# Tuning a minibinder against a MazG domain from Amorphus

The target is the NTP pyrophosphohydrolase MazG putative catalytic core domain-containing protein from Amorphus.

Target sequence: MSVRPPKALAPKSQTTPVEEAINQEIRGEMAGTHGRLLRKLERGLAALAAFDADPARDDPAKRDALVAEAGEALWHIVVQRELMGLRRTKAFLDEYQVPGEVRLRMGMRTGRSGQPSGTRD

Starting binder: SEETERRIAIAARLFEKYARRARRWLERRRAEAGGRGEERIERGYRFALANLQAEFDRLVARIRAEQ

Here is the predicted structure of the unmutated complex.
Amino acid sequence: MSVRPPKALAPKSQTTPVEEAINQEIRGEMAGTHGRLLRKLERGLAALAAFDADPARDDPAKRDALVAEAGEALWHIVVQRELMGLRRTKAFLDEYQVPGEVRLRMGMRTGRSGQPSGTRD
Amino acid sequence: SEETERRIAIAARLFEKYARRARRWLERRRAEAGGRGEERIERGYRFALANLQAEFDRLVARIRAEQ
Repeated sequence: MSVRPPKALAPKSQTTPVEEAINQEIRGEMAGTHGRLLRKLERGLAALAAFDADPARDDPAKRDALVAEAGEALWHIVVQRELMGLRRTKAFLDEYQVPGEVRLRMGMRTGRSGQPSGTRD
Repeated sequence: SEETERRIAIAARLFEKYARRARRWLERRRAEAGGRGEERIERGYRFALANLQAEFDRLVARIRAEQ
């Protein structure tokens, strides 16, 4: 007994070598995008950490912008992962040690802070 | 060439599949959110489509460069 359509009119599970090669290139492009977004996030987190390590820091607006920038990069990664079918976002955030402040800010515009936006998604 | 155009057509069909996935993601997120966070959800959709377009453009350019 088969759970697949019994039709020979369109063998959907069969791909040509050319189609598979192109599909692999598409997957490579998407992985490249993910890597670029990860590097952007890492740079944003490093910039925030460097700001916080500076004993002369006293610029709340600049700090807020750094948090917002890192949060935007994180939101883009979450979206990219959804498109790629990668769903373990919490485990991903834990692995890269994304600070809770940045997770709360994910996707929020500069100059806003405070309310959690439902990061469980 | 005919092979070049065949490869581009295959690429277009595959990227159209990913674009439909992005649309379904948008529809699911809107349904789950009940109106909350619409701007964030819409930004995510536009971001996904922009990346897909850029990825498609780069792939097409590579395919054409084989000539």

All structures and changes in binding described here come from computation, not experiment.

## The end of helix 2 and the middle of helix 1

The first mutant pairs R58E with R62Y in the binder's helix 2, and its predicted affinity is lower. Arg58 forms a salt bridge with the target's Glu29, and Arg62 with Glu25 and Glu29. Glu58 instead sets like charges together, while Tyr62 finds no steady partner. Either the repulsion or the lost bridges could be responsible, and the starting design remains the template.

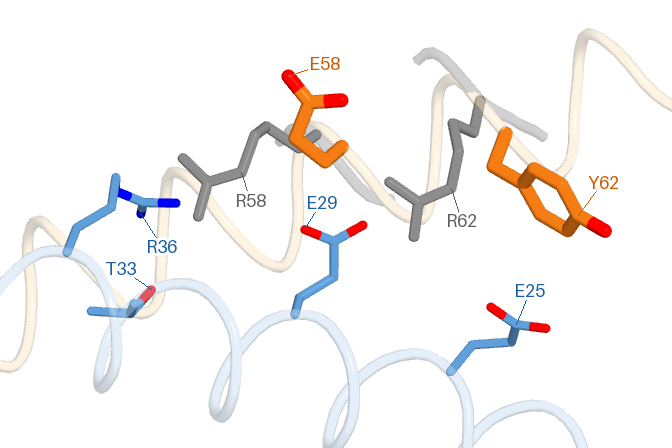
R58E and R62Y near the target's Glu25, Glu29, Thr33 and Arg36, with old side chains gray, new ones orange and target residues blue. Dashes in these pictures mark polar contacts in a single prediction; the description keeps to bonds found in a majority of the models.

R29H, in helix 1, leaves computed binding about level. Neither side chain holds a steady contact with the target, although the binder's Ile41 now touches the target's Trp75. The template keeps Arg29.

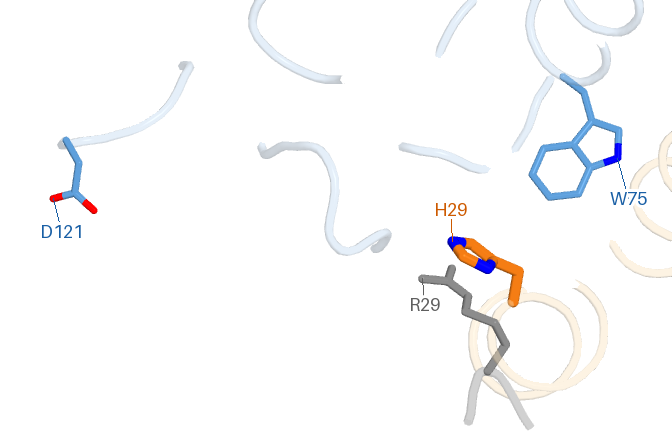
R29H with the target's Trp75 and Asp121.

A11L also makes little difference to predicted affinity. Ala11 only grazes the target's Ile22 and Ile26, whereas leucine rests against both. The added hydrophobic contact brings no clear gain, so it is not adopted.

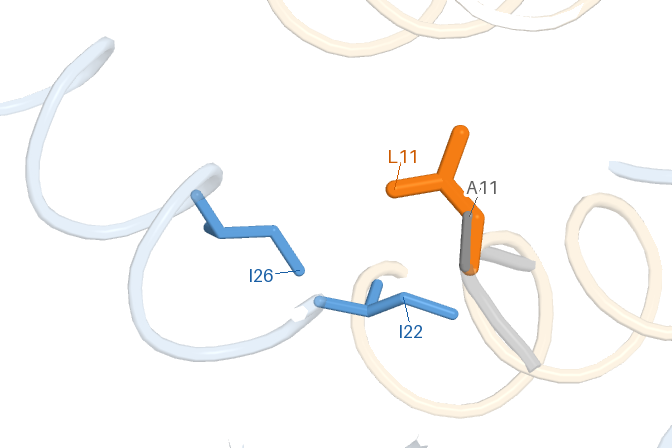
A11L by the target's Ile22 and Ile26, with the old binder overlaid on the new pose.

## Along helix 2 and across to helix 1

With F47L, computed binding goes down sharply. The binder's Phe47 lies against the target's Leu37 and His76, but leucine reaches only His76. The larger, flat ring is probably needed to span this site.

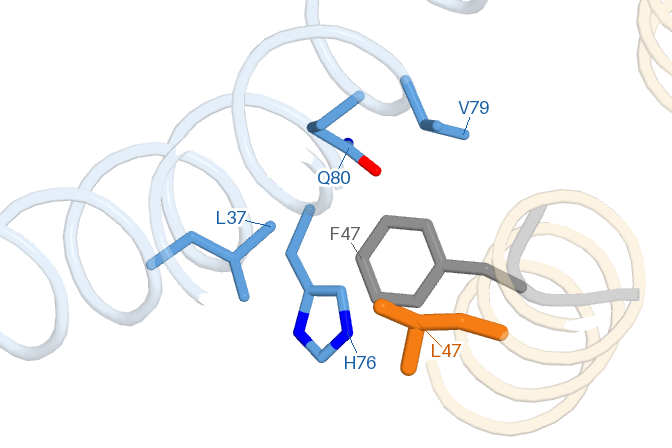
F47L among the target's Leu37, His76, Val79 and Gln80.

E39P, near the start of helix 2, is predicted to bind about as well as the template. Proline gives up Glu39's salt bridge to the target's Arg109, suggesting that this pairing contributes little. The template stays as it is.

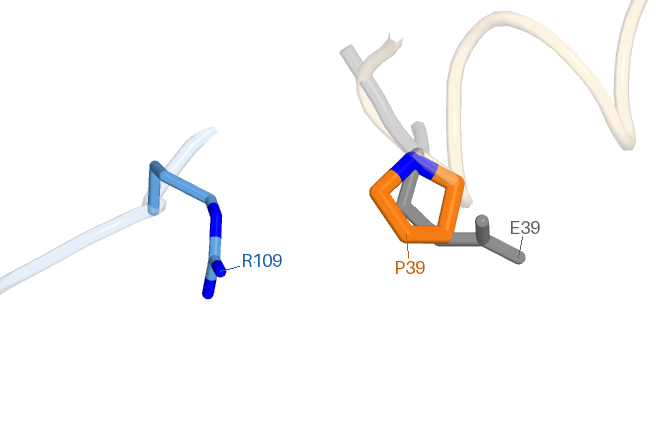
E39P beside the target's Arg109.

E55T is predicted to impair binding. Glu55 lies along the target's Glu29 and Met30 and hydrogen-bonds to Thr33. The shorter threonine touches Ile26 and Glu29 but loses Met30 and the hydrogen bond, and the binder's Asn51 also leaves Thr33. Reaching Thr33 seems to matter, so Glu55 stays.

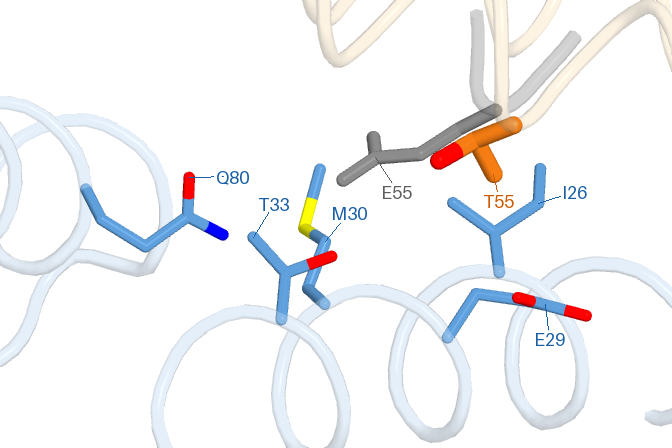
E55T with the target's Ile26, Glu29, Met30 and Thr33.

Combining L14F with R58A leaves predicted affinity essentially unchanged. In helix 1, Phe14 retains Leu14's contacts with the target's Asn23 and Ile26 and trades Ile22 for Glu19. Ala58 loses the bridge to Glu29 but also removes a positive charge near the target's Arg36. These effects may cancel, and neither mutation is kept.

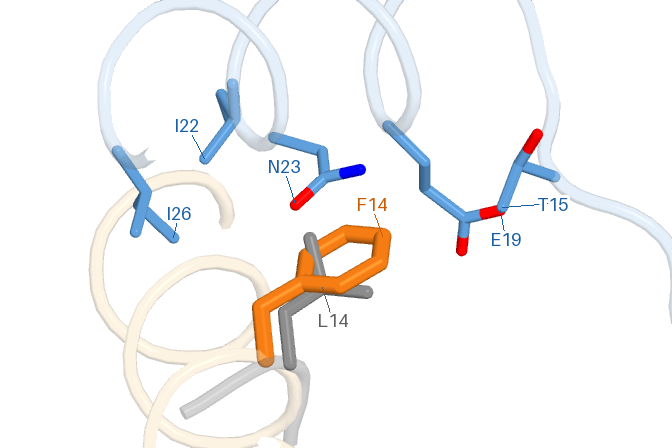
L14F with the target's Glu19, Ile22, Asn23 and Ile26.

The I10N and F47T mutant is predicted to bind far more weakly. It yields no reliable pose, so its contacts cannot be read. In the template, Ile10 covers the target's Glu19 and Ile22. Both replacements put small polar groups at hydrophobic positions, though the F47L result suggests position 47 alone could explain the drop.

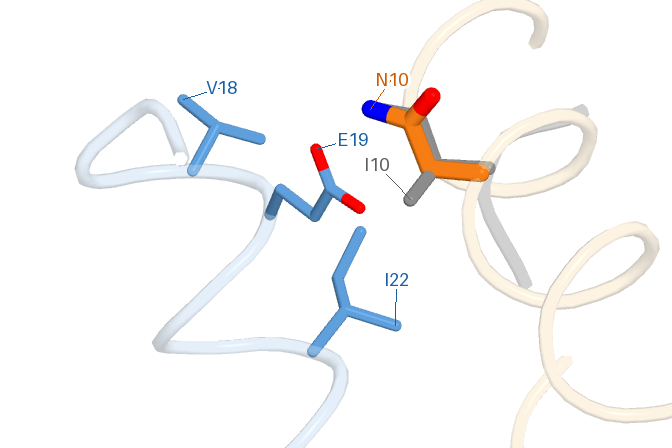
I10N near the target's Val18, Glu19 and Ile22, with the mutant overlaid on the earlier pose.

For F47M, predicted affinity is again much lower. Methionine touches the target's His76 but misses Leu37, and the binder shifts. A flexible hydrophobic chain apparently cannot stand in for the ring.

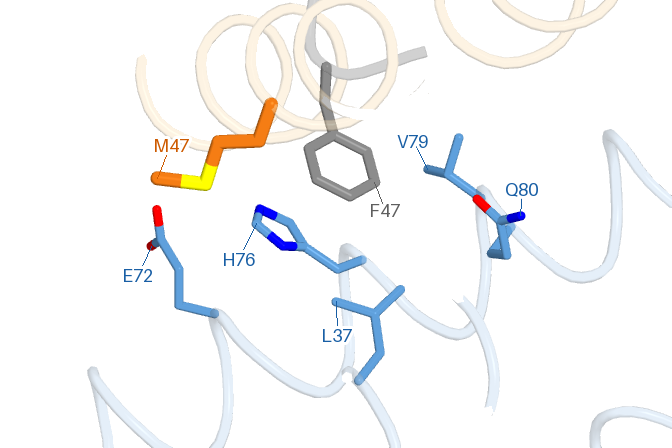
F47M with the target's Leu37, Glu72, His76, Val79 and Gln80.

R6I together with F47L sends computed binding steeply down. Arg6, in helix 1, only brushes the target's Val18, and neither new residue makes a steady contact. The pose moves, pulling the binder's Arg40 off the target's Trp75 and its Leu52 off Leu83. Since F47L does so poorly alone, R6I need not be to blame.

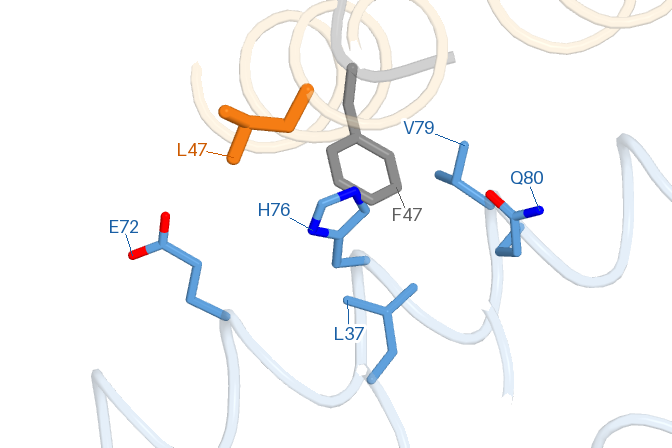
F47L with the target's Leu37, Glu72, His76, Val79 and Gln80.

## Around the target's Trp75 and Ile26

R40E, early in helix 2, has little effect on computed binding. The backbone hydrogen bond to the target's Trp75 survives, as it needs no particular side chain. Glu40 lies against the target's Gly107 rather than Trp75, apparently an even trade, and the template retains Arg40.

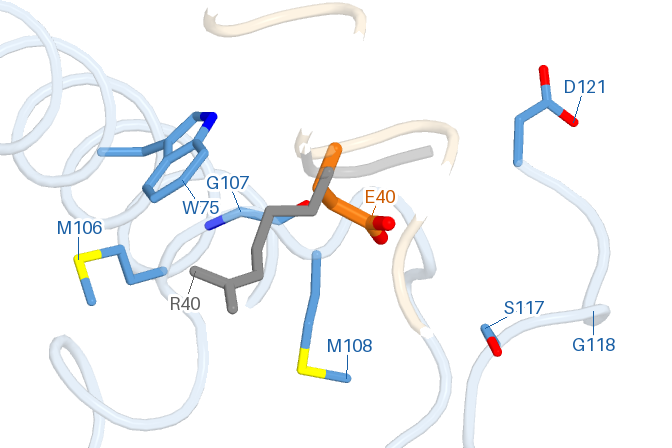
R40E near the target's Trp75, Met106, Gly107 and Met108.

With Y18L and R62H, predicted affinity holds roughly steady. In helix 1, Leu18 keeps Tyr18's contact with the target's Met30 but loses Ile26. His62 replaces arginine's salt bridges with a hydrogen bond to the target's Glu25. The pair is tolerated but not carried forward.

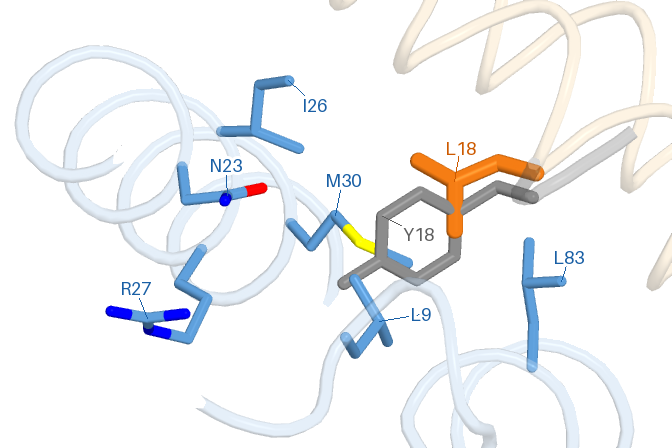
Y18L with the target's Asn23, Ile26, Met30 and Leu83.

R43E, in helix 2, is predicted to improve binding. Arg43 forms a salt bridge with the target's Glu72 and a hydrogen bond to the Gly107 backbone, but sits close to the positive Arg109. Glu43 hydrogen-bonds to Trp75 and His76 instead, and the binder's Arg29 settles against Trp75. These gains, plus relief from Arg109, plausibly outweigh the new repulsion from Glu72. This mutant becomes the template.

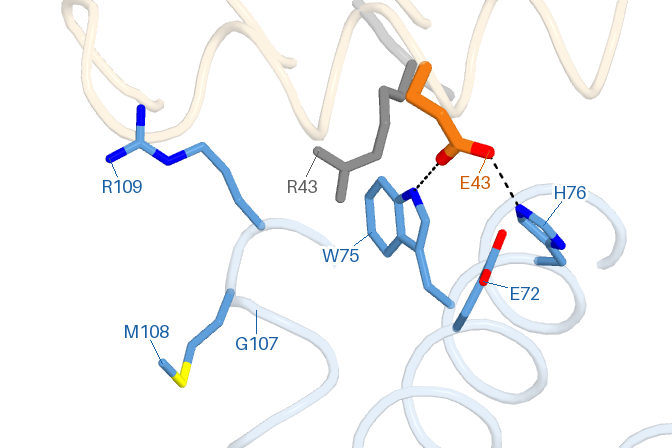
R43E among the target's Glu72, Trp75, His76, Gly107 and Arg109.

Adding A22L and F47W leaves computed binding about where it was. In helix 1, Leu22 makes only glancing contact near the target's Leu83, much like alanine. Trp47 preserves the contacts with Leu37 and His76 and extends to Thr33 and Gln80, while the binder's Asn51 loses Thr33. This supports an aromatic preference at position 47, but neither mutation is retained.

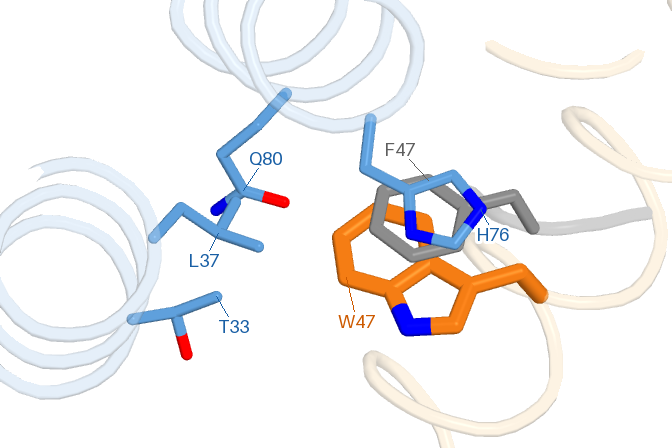
F47W with the target's Thr33, Leu37, His76 and Gln80.

## Helix 1 and the turn into helix 2

The mutant carrying F15Y and G37D is predicted to bind more tightly. Tyr15 leans on the target's Ile26, which Phe15 only skims. Asp37, in the binder's loop, meets the target's Met108, where glycine had no steady contact. Nearby, the binder's Ile41 also reaches Met108, Glu32 forms a salt bridge with Arg109, and Arg29 hydrogen-bonds to the Arg109 backbone. Neither mutation can be credited separately, and both enter the template.

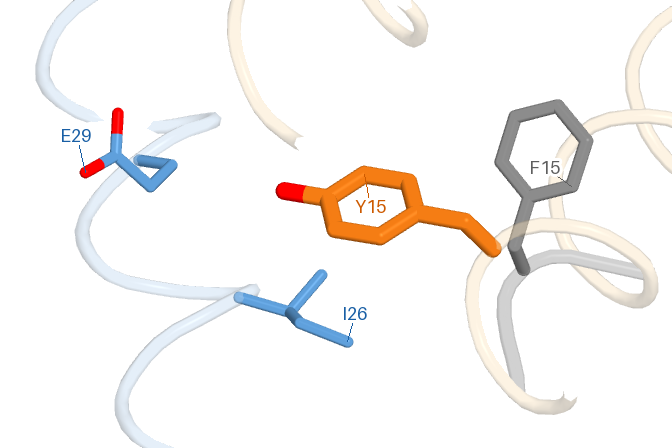
F15Y with the target's Ile26 and Glu29.

R28Y with R29Y lowers predicted affinity greatly. Position 28 has no steady contact either way. In this template, however, Arg29 touches the target's Trp75, forms a salt bridge with Glu82 and bonds to the Arg109 backbone. Tyr29 ends up against Ala21 and Ile22 in a shifted pose. Losing Arg29's network is the likely cause, which fits R29H being neutral before that network existed.

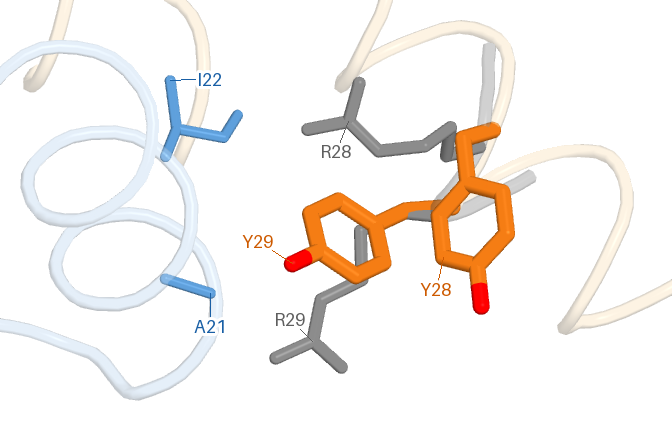
R28Y and R29Y with the target's Ala21 and Ile22, the old binder overlaid on the new pose.

When R40E is made in this template, computed binding goes down. Arg40 now contacts the target's Met108 and the Met106 backbone as well as Trp75. Glu40 merely grazes Val18 as the binder shifts, and the binder's Trp25 and Arg29 lose their polar links to Glu82. The mutation was neutral earlier, so its cost probably reflects Arg40's larger role, or charge crowding with the binder's new Asp37 and Glu43. Arg40 stays.

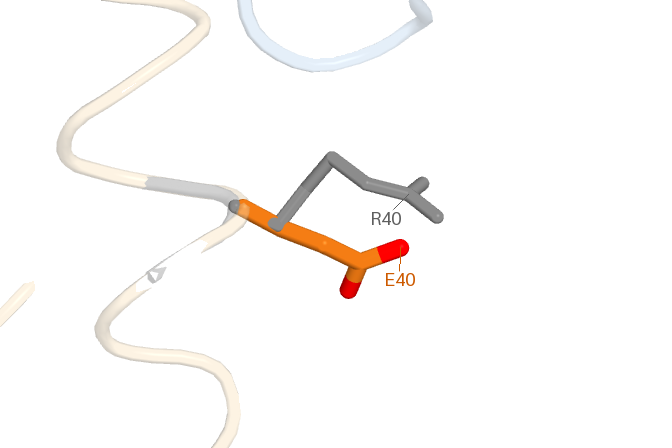
R40E with the old binder overlaid on the new pose and no target residue near enough to draw.

## What the target wants from a binder

The best design carries F15Y, G37D and R43E. Its predicted affinity is far higher than the starting binder's, and its interface is modelled with confidence.

Final binder: SEETERRIAIAARLYEKYARRARRWLERRRAEAGGRDEERIEEGYRFALANLQAEFDRLVARIRAEQ

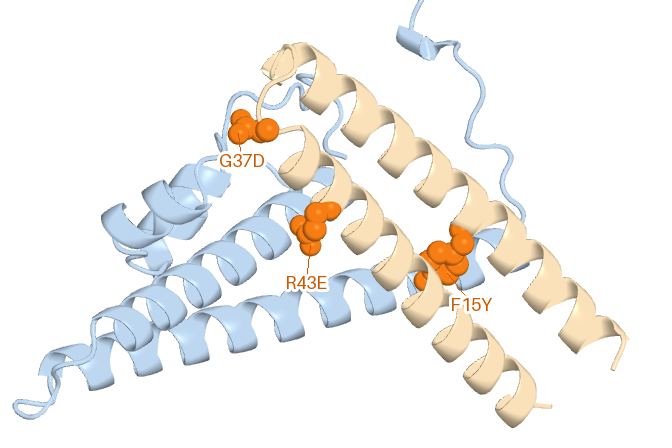
The final complex, with the target pale blue, the binder pale orange and side chains that differ from the start as orange spheres.

The predictions favor an aromatic ring at binder position 47, spanning the target's Leu37 and His76. They also favor Glu43 bonding to Trp75 and His76, and Glu55 reaching Thr33. On helix 1, Ile10, Leu14 and Tyr18 cover the target's hydrophobic strip of Ile22, Ile26 and Met30, where extra bulk at position 11 adds little.

Tyr15 and Asp37 are favored as a pair. With them and Glu43 in place, the predictions favor arginine at binder positions 29 and 40, tying the target's Trp75 to its Met106–Arg109 stretch.

Avoid non-aromatic residues at position 47 and a short side chain such as threonine at 55. Near the target's Glu25 and Glu29, the binder tolerated losing Arg58 or Arg62 in separate double mutants, but the predictions disfavor replacing both when position 58 turns acidic.